# A nanobody against a plasmid pRiA4b Orf3-like protein

A methionine stands in a loop of the target, a flexible, oily side chain with aspartates close by on either side. The site around it also takes in a helical stretch bearing a tryptophan and several glutamates. The target is a plasmid pRiA4b Orf3-like domain-containing protein from Pseudomonadota, possibly a single domain of it, and the binder is a 115-residue nanobody.

Target sequence: MPTPPQPQLVALRVELRDVEPLVWRRVLVSNQWTLVSLHKWLQWIMGWMDTHGHEYQVGESVVAPDWWIRELGNGVEEAAYRDERRVSVAKVVAELGARGEFEYRYDMGDDWRLRIVIESPPAGMMEGVPLPLCVAGENAGPPDDVGGPHGYREFLAAIADRRHEQHEESLRWIGGVFDPKGLDINRLNREWKGARAKRR

Starting nanobody: QVQLVESGGALVQPGGSLRLSCAASGFTLSHYTTRWYRQAPGKEREWVAGMNKDGRLTSYEDSVKGRFTISRDDARNTVYLQMNSLKPEDTAVYYCNVSSWLNYWGQGTQVTVSS

The predicted pose of the binder on its target:
């Protein structure tokens, strides 16, 4: 497919399902990104380590890494599977429409699910905006491997209460302090750029 | 062939104890978050307890905290649910599972708490 004459911004609102306090982000990405690039950005904005499988539900089809599609092949004859290297954000927007939504799933065991809603970019944001960019959000993403939404609820209760029977083990597990409301959007954006510049 | 086989359910008096077992074959339990669920007649299946992959963190539904304990024996590839101080409202079929992405449910094991 020929690329459009110039890339365009897509605004996405990302919400983590079944988690309190609500973890959400509003981000700007290029419509020319593949879902590979989106995956890496989603991992980054949630603070996850990309150590487990992932997939997207886009309408009636699943978009996933080739190796994940191959792993599922015997049991998924009815599902339409697409390789995430060949699906762009622009294609997702075209298929779902300007107010469409899709789901990103990470870690088959912990079952983290992000609701992703396509939004109009903020007025005046078209020129010179470095991409990707997180423009708003609240609360920290849960730690990898904490045991999913139920595990996270218990983990937060444990670290907050010295009398909780898992208080000390939870603090040792996380390595000290975890602030569920901690989010520094400016640092998140700056460190993303630093990490990518370093890998040139 | 992937299987999860629950056992240990029984009829017990209120205040009694039971230990449920879930033996897994065809995969390794410790690669997943391991969960117990239960379903009473006419109700939706509900989550009861969970254990993270490395076995260090556990979680419980509020109504069973302090009474139920999840544990795992990696050598036997088996997860357990120790249930103490049982109440009539704990009456249900109990299931184990390792992923909400997979729709694999065994037959479960019936726990009945009655005088």
């Amino acid at each position: 497919m020929p690329t459009p004459p110039q890339p365009q911004l897509v605004a996405l609102r990302v919400e983590l399902r079944d988690v309190e306090p609500l973890v959400w982000r509003r981000v700007l990405v290029s419509n020319q990104w593949t879902l590979v690039s989106l995956h890496k950005w989603l991992q980054w904005i949630m603070g996850w380590m990309d150590t487990h499988g992932h997939e997207y539900q886009v309408g009636e089809s699943v978009v996933a890494p080739d190796w994940w599609i191959r792993e599922l092949g015997n049991g998924v004859e009815e599902a339409a599977y697409r390789d995430e290297r060949r699906v762009s954000v622009a294609k997702v927007v075209a298929e779902l429409g300007a107010r469409g939504e899709f789901e990103y799933r990470y870690d088959m065991g912990d079952d983290w699910r992000l609701r992703i809603v396509i939004e109009s970019p903020p007025a005046g944001m078209m020129e010179g905006v470095p991409l990707p960019l997180c423009v708003a959000g609240e609360n920290a993403g849960p730690p990898d491997d904490v045991g999913g939404p139920h595990g996270y609820r218990e983990f937060l209760a444990a670290i907050a209460d010295r009398r909780h029977e898992q208080h000390e083990e939870s603090l040792r597990w996380i390595g000290g302090v975890f602030d569920p409301k901690g989010l520094d959007i400016n640092r998140l954006n700056r460190e993303w750029k630093g990490a990518r510049a370093k890998r040139r | 062939q992937v299987q999860l086989v629950e056992s240990g359910g029984a009829l017990v008096q209120p205040g009694g104890s039971l230990r449920l077992s879930c033996a897994a074959s065809g995969f390794t339990l410790s690669h997943y978050t391991t969960r117990w669920y239960r379903q009473a007649p006419g109700k939706e299946r509900e989550w009861v307890a969970g254990m993270n992959k490395d076995g260090r963190l556990t979680s419980y539904e509020d109504s069973v905290k302090g009474r139920f304990t999840i544990s795992r024996d990696d050598a036997r590839n088996t997860v357990y649910l120790q249930m103490n101080s049982l109440k009539p409202e704990d009456t249900a079929v109990y299931y184990c599972n390792v992923s909400s992405w997979l729709n694999y449910w065994g037959q479960g094991t019936q726990v009945t708490v009655s005088s």

Every structure and outcome here is computed, and none is measured. Numbering runs sequentially along each chain, without an antibody scheme. Replacements are always in the binder, and each mutant is compared with the working design, the best so far.

## The CDR2 flank and CDR3

The first mutant combines R to H at position 56, in CDR2, with S to G at position 100, in CDR3. Binder R56 lies against target W173 and forms a salt bridge with target E169, while binder S100 hydrogen-bonds to target D111. Relative to the working design, the mutant probably binds far worse. It has no reliable placement on the target. Histidine is shorter than arginine and mostly neutral, and glycine has no hydroxyl, so both polar links are plausibly lost.

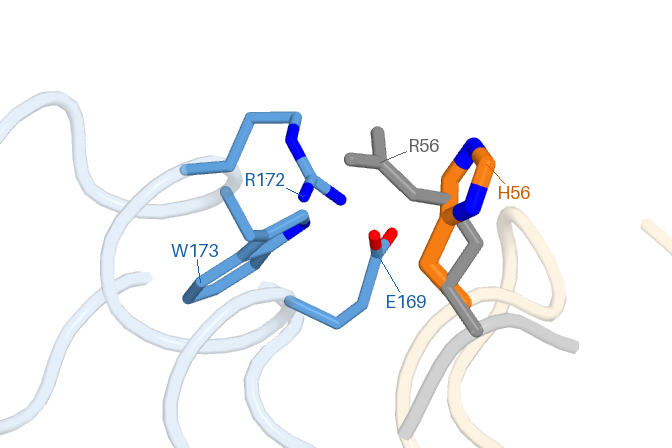
R to H at position 56 beside target E169, R172 and W173, with the old side chain gray, the new one orange and target residues blue. Each close-up shows one of several predicted models, with close polar atoms joined by dashes; the discussion ignores those that don't recur across predictions.

Next come T to P at position 33, in CDR1, and R to K at position 56. Binder T33 hydrogen-bonds to target D110 and touches target G147; R56 still meets target E169 and W173. This mutant should bind far less avidly than the working design. Its position is too uncertain to read contacts from. Lysine keeps the charge but lacks arginine's flat guanidinium group, and proline cannot donate a hydrogen bond; either could be responsible.

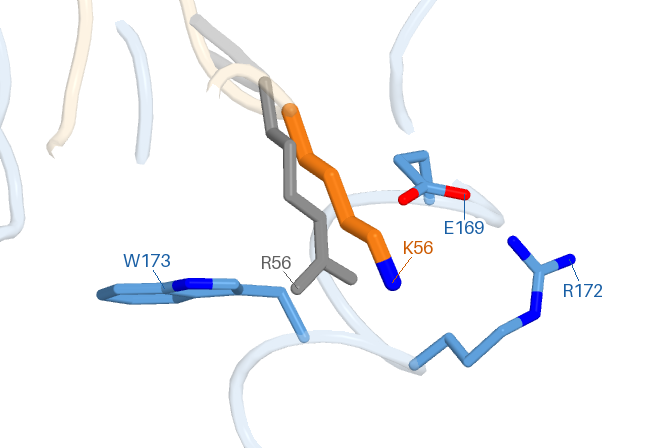
R to K at position 56, with target E169, R172 and W173.

R to E at position 56 is paired with S to T at position 59, replacing the partner of target E169 and a serine resting against target E154. If I had to sum up the prediction in a word, it would be worse, and by a wide margin. No convincing complex emerges. A glutamate facing target E169 would turn attraction into repulsion, though the threonine's share is unknown.

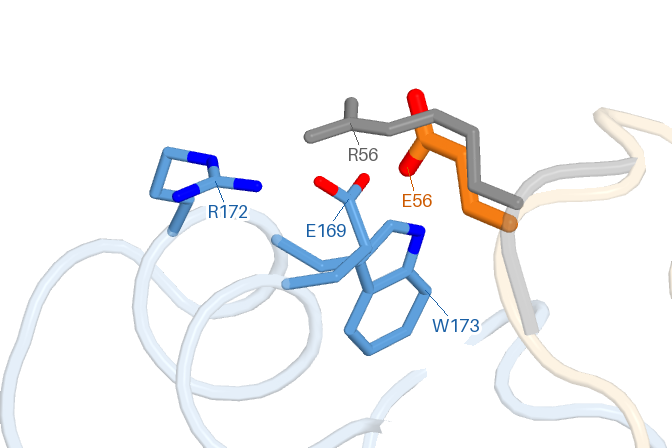
R to E at position 56, laid onto the earlier pose near target E169, R172 and W173.

Within CDR3, S to Q at position 99 accompanies S to R at position 100. Binder S99 touches target M108 and hydrogen-bonds to its backbone, and S100 bonds to target D111. It seems from the model that the pair is strongly unfavorable to binding. The docking is unresolved. Longer polar side chains may be unable to reproduce the serines' short-range bonds, and the arginine could meet like charge at target R113.

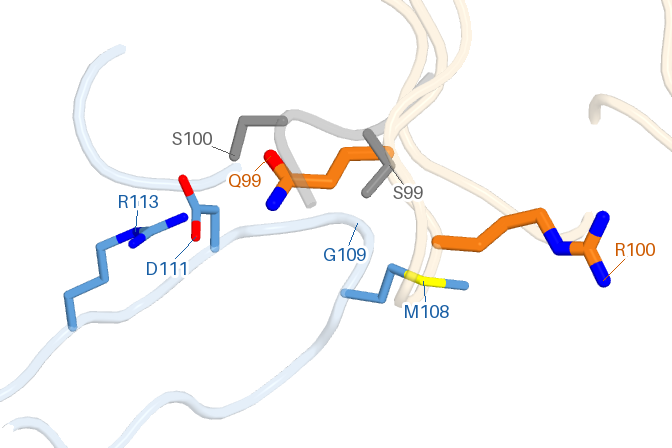
S to Q at position 99 and S to R at position 100, laid onto the earlier pose by target M108, G109, D111 and R113.

R to I at position 56 and S to N at position 59 alter the residues facing target E169, W173 and E154. Where these replacements are made, predicted affinity slips steeply. The model settles on no trustworthy arrangement. Isoleucine could offer the tryptophan a greasy surface but cannot pair with the glutamate, which may be part of the cost.

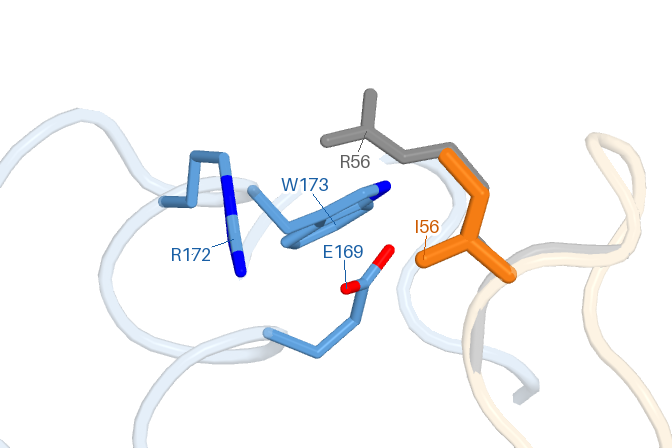
R to I at position 56, with target E169, R172 and W173.

R to G at position 56 comes with W to P at position 101. Besides the arginine's contacts, this concerns a CDR3 tryptophan that nestles among target E55, W68, R105, Y106, D107 and M108 and hydrogen-bonds to target D111. If the pair goes ahead, the working design is expected to remain much the better binder. The mutant cannot be placed with confidence. Two large side chains are gone, and proline probably both empties the pocket and constrains the loop.

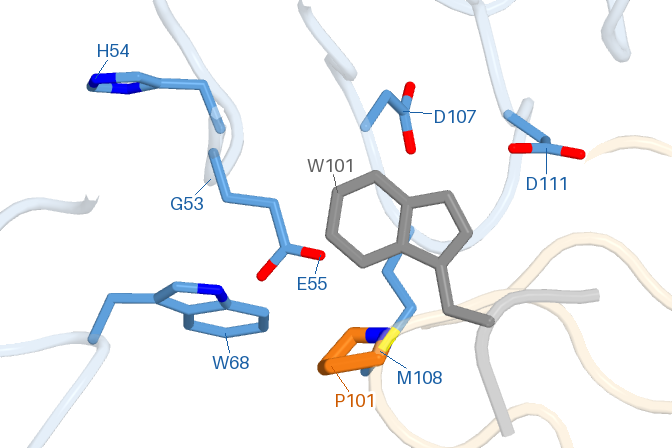
W to P at position 101, laid onto the earlier pose among target G53, H54, E55, W68, D107, M108 and D111.

L to Y at position 57 joins V to L at position 98. Binder L57 sits against target V146 and W173, whereas V98 only grazes target M108 and G109. Relative to the working design, this mutant probably binds much worse. No dependable binding geometry appears. Both side chains grow, so crowding is a reasonable guess, either at the interface or at the base of CDR3.

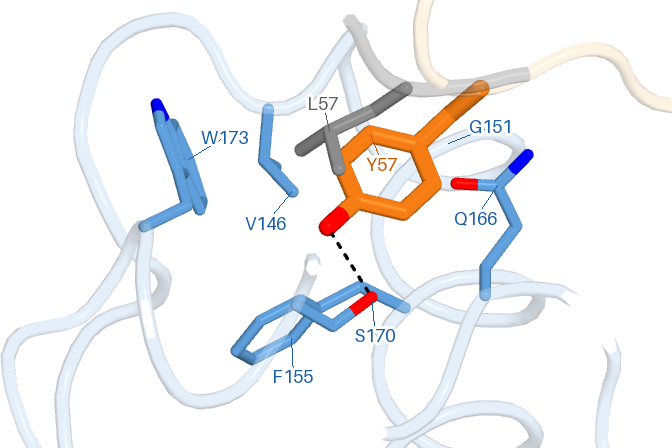
L to Y at position 57, with target V146, G151, F155, Q166, S170 and W173.

## The aspartate cluster and the surroundings of target W173

K to R at position 53 and T to N at position 58 both fall in CDR2. Binder K53 touches target H52 and forms salt bridges with target D107, D110 and D145; binder T58 bonds to target Q166 through backbone and side chain. The mutant should bind the target more avidly, and it becomes the working design. R53 gives up the bridge to D110, keeps those to D107 and D145, and adds a hydrogen bond to H52. N58 retains only the backbone bond to Q166. Arginine's broad fan of donors may suit this cluster, but neither replacement is tested alone.

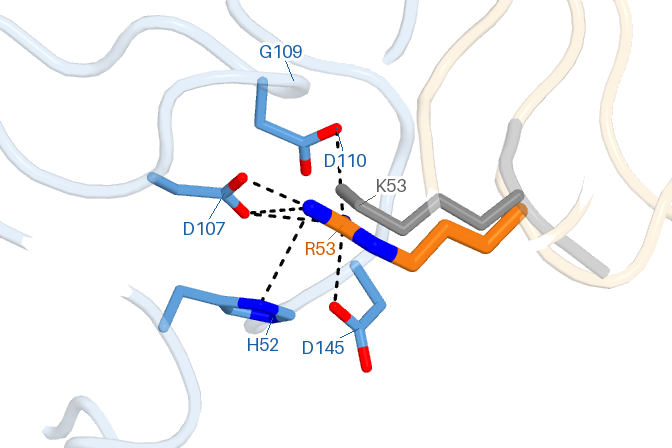
K to R at position 53, with target H52, D107, G109, D110 and D145.

R to G at position 56 and W to P at position 101 now return on this background. Binder R56 bridges to target E169 and leans on target W173, close to the like-charged target R172; W101 occupies its pocket by target W68. In a word, the forecast is worse, and greatly so. Again there is no credible docking, suggesting that the new CDR2 residues cannot compensate for losing these side chains.

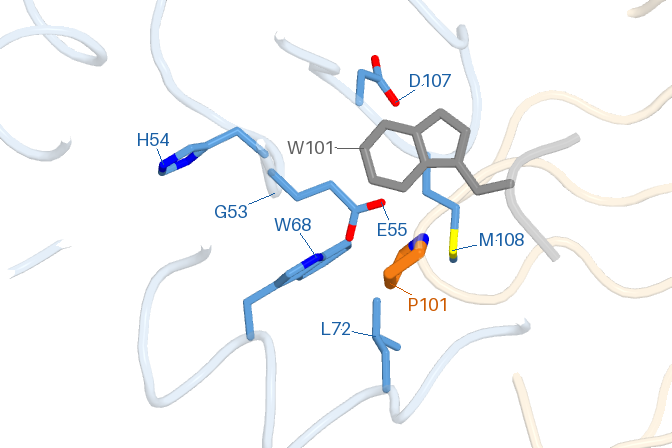
W to P at position 101, laid onto the earlier pose among target G53, H54, E55, W68, L72, D107 and M108.

R to L at position 35, in CDR1, is combined with D to E at position 54, in CDR2. Binder R35 hydrogen-bonds to the backbone of target G109, and binder D54 to target W173. The pair appears, in the model, to be highly unfavorable to binding. L35 makes no lasting target contact. E54 keeps the bond to W173 but brings its charge near target D145. A lost backbone bond and added repulsion could both contribute.

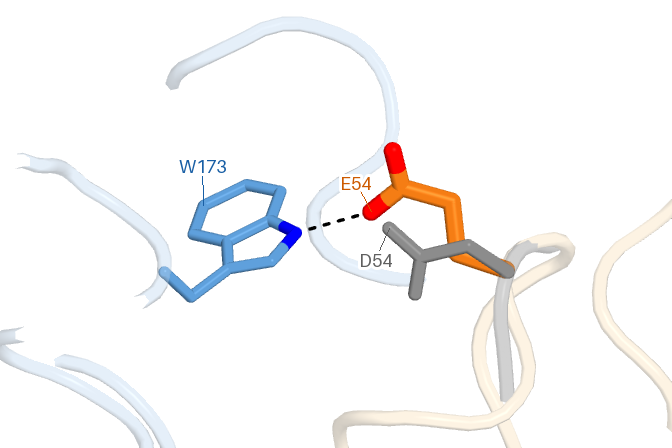
D to E at position 54, with target W173.

D to W at position 54 and L to W at position 102 replace the partner of target W173 and a CDR3 leucine lying against target M108. With these made, computed affinity falls sharply. The complex is left ill defined. Tryptophan cannot accept a hydrogen bond as aspartate does, and either bulky ring may fit poorly.

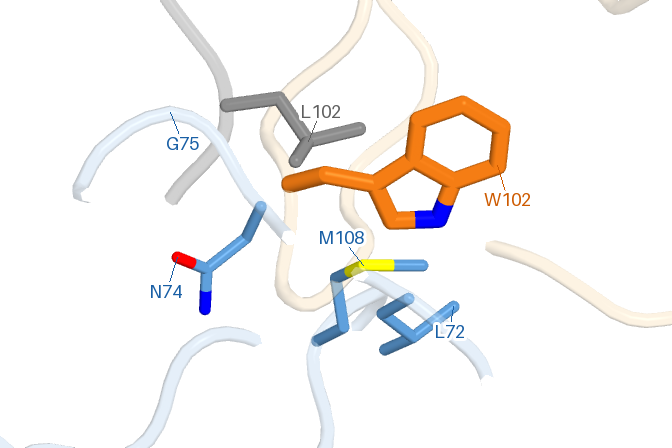
L to W at position 102, laid onto the earlier pose by target L72, N74, G75 and M108.

The same positions, facing target W173 and M108, next receive D to S at position 54 and L to I at position 102. If these go ahead, the working design is predicted to stay far ahead as a binder. S54 only brushes W173. I102 keeps M108 and reaches target L72, and binder T33 picks up target G109. The added contacts apparently do not offset the missing hydrogen bond, although isoleucine's branching could carry its own cost.

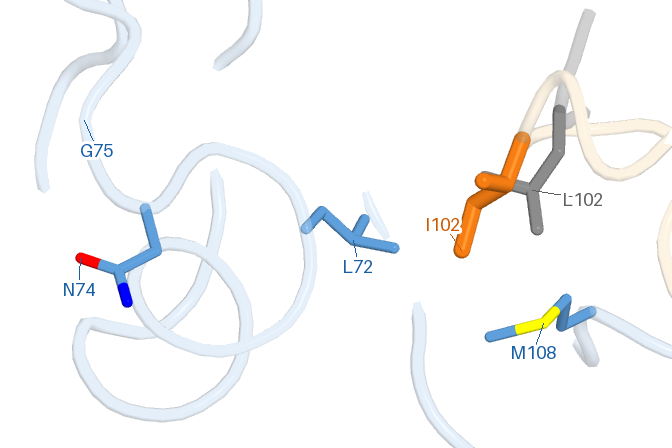
L to I at position 102, with target L72, N74, G75 and M108.

D to M at position 54 and S to L at position 59 change the residues meeting target W173 and E154. Against the working design, the mutant probably binds far worse. Its orientation remains uncertain. Methionine is a poor hydrogen-bond acceptor, and leucine would put a larger, oily group beside a glutamate, so both are plausible mismatches.

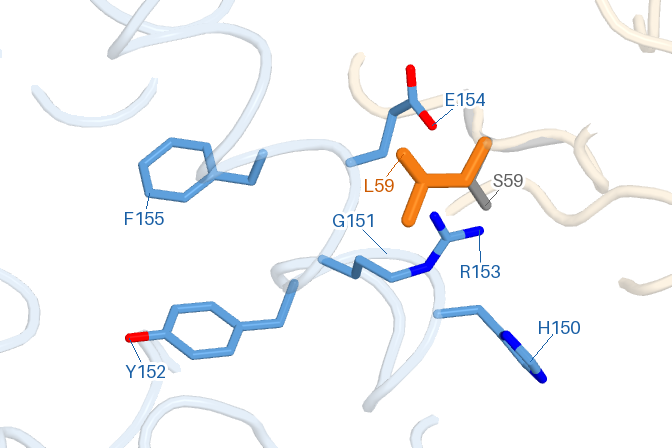
S to L at position 59, laid onto the earlier pose by target H150, G151, Y152, R153, E154 and F155.

R to K at position 35 and R to N at position 56 replace the arginines that engage the target's G109 backbone and its E169 and W173. This mutant should bind much less avidly than the working design. K35 preserves the backbone bond, and binder T33 gains contact with G109. N56 hydrogen-bonds to E169 but loses the salt bridge and the W173 contact. Binder N52 and L57 also let go of target D145 and V146, respectively, suggesting that CDR2 loosens without the long cation at position 56.

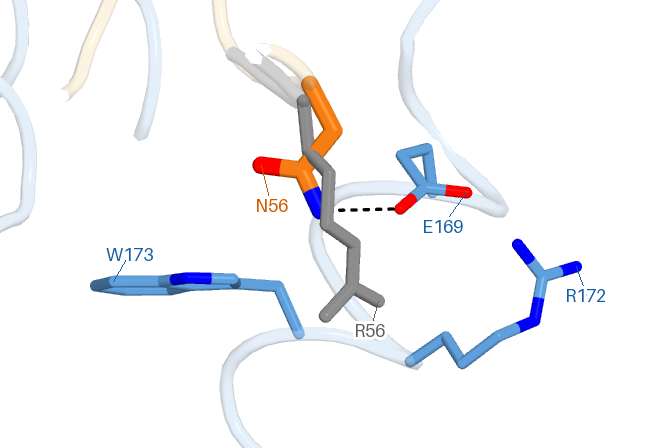
R to N at position 56, with target E169, R172 and W173.

## The target's M108 loop and its acidic neighbors

T to K at position 34 is paired with S to W at position 99. Binder T34 has no persistent target contact, while S99 touches target M108 and bonds to its backbone. My one-word summary of the prediction is better, and both replacements enter the working design. K34 likewise stays off the target. W99 rests on M108 without the serine's hydrogen bond, but binder S100 now bonds to the M108 backbone, giving up its bond to target D111. Binder Y32 loses M108, and T33 gains target G109. An aromatic ring against methionine is an attractive explanation, though an indirect effect of K34 cannot be excluded.

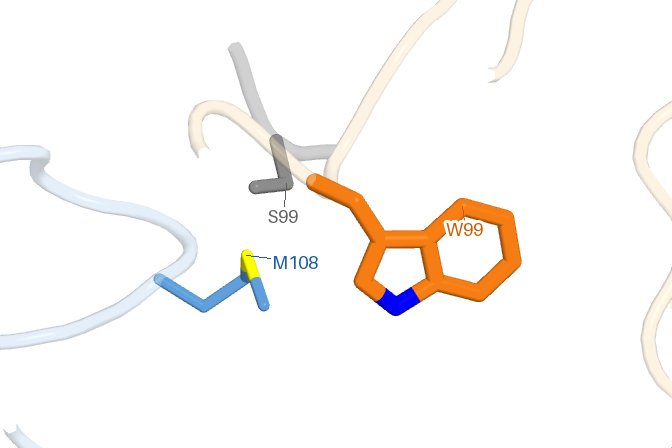
S to W at position 99, with target M108.

N to E at position 52 comes with R to D at position 53. Binder N52 bonds to the backbone of target D145; binder R53 bonds to target H52 and bridges to target D107 and D145. The pair seems, by prediction, severely unfavorable to binding. No well-supported complex results. Two new carboxylates facing an acidic cluster would probably be repelled.

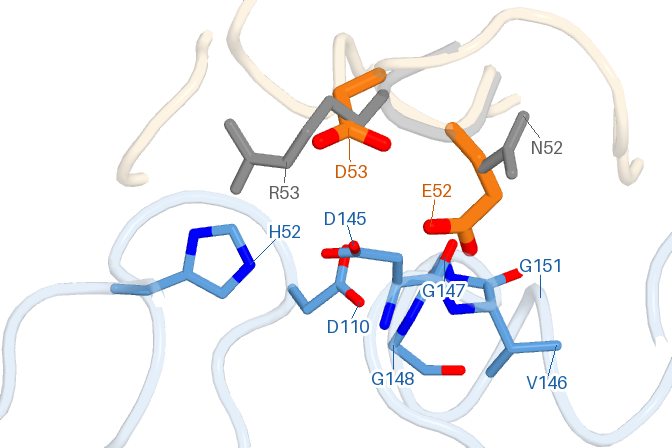
N to E at position 52 and R to D at position 53, laid onto the earlier pose by target H52, D110, D145, V146 and G147.

R to K at position 53 accompanies S to G at position 100. Binder R53 engages target H52, D107 and D145, while S100 bonds to the target's M108 backbone and touches its D111. Where both are made, expected affinity drops a long way. The mutant finds no firm placement. Lysine supports a docked complex in the starting design, so suspicion leans toward glycine loosening CDR3, but the backgrounds differ and the effects are not separated.

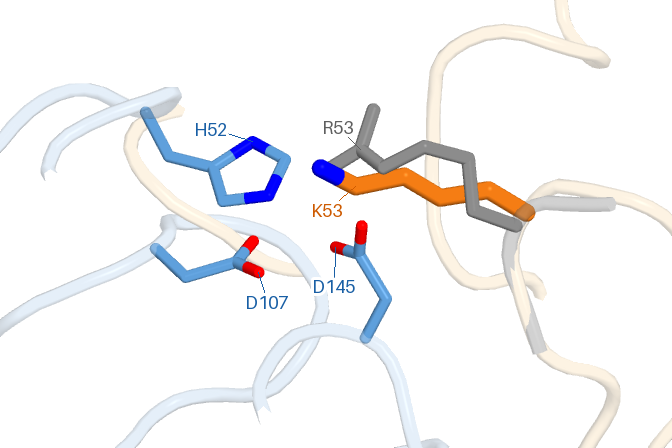
R to K at position 53, laid onto the earlier pose by target H52, D107 and D145.

## What the site asks of a binder

The best design overall carries T to K at position 34, K to R at position 53, T to N at position 58 and S to W at position 99. It is predicted to bind far better than the start, with a moderately confident interface.

Final nanobody: QVQLVESGGALVQPGGSLRLSCAASGFTLSHYTKRWYRQAPGKEREWVAGMNRDGRLNSYEDSVKGRFTISRDDARNTVYLQMNSLKPEDTAVYYCNVWSWLNYWGQGTQVTVSS

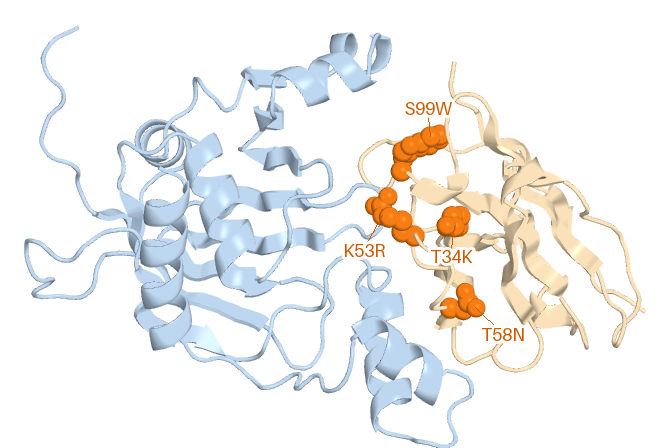
The whole final complex, target pale blue and binder pale orange, with side chains that differ from the start as orange spheres.

Because every mutant carries two replacements, preferences at single positions are inferences. In CDR2, the predictions favor long cations: binder R53 against target H52, D107 and D145, and binder R56 spanning target E169 and W173. Binder D54 supplies a short acceptor for W173, L57 a moderate hydrophobe beside target V146, and S59 a small neighbor for target E154, which also pairs with binder K65. Binder N52 and T33 and R35 provide hydrogen bonds to the target's D145 backbone, D110 and G109 backbone, respectively.

In CDR3, the predictions favor surrounding target M108 with binder W99, W101 and L102, with W101 filling the pocket by target W68 and S100 holding the methionine's backbone. They argue against acids at binder positions 52, 53 and 56, departures from R56 or D54, extra bulk at 57 or 59, glycine at 100, and proline at 33 or 101.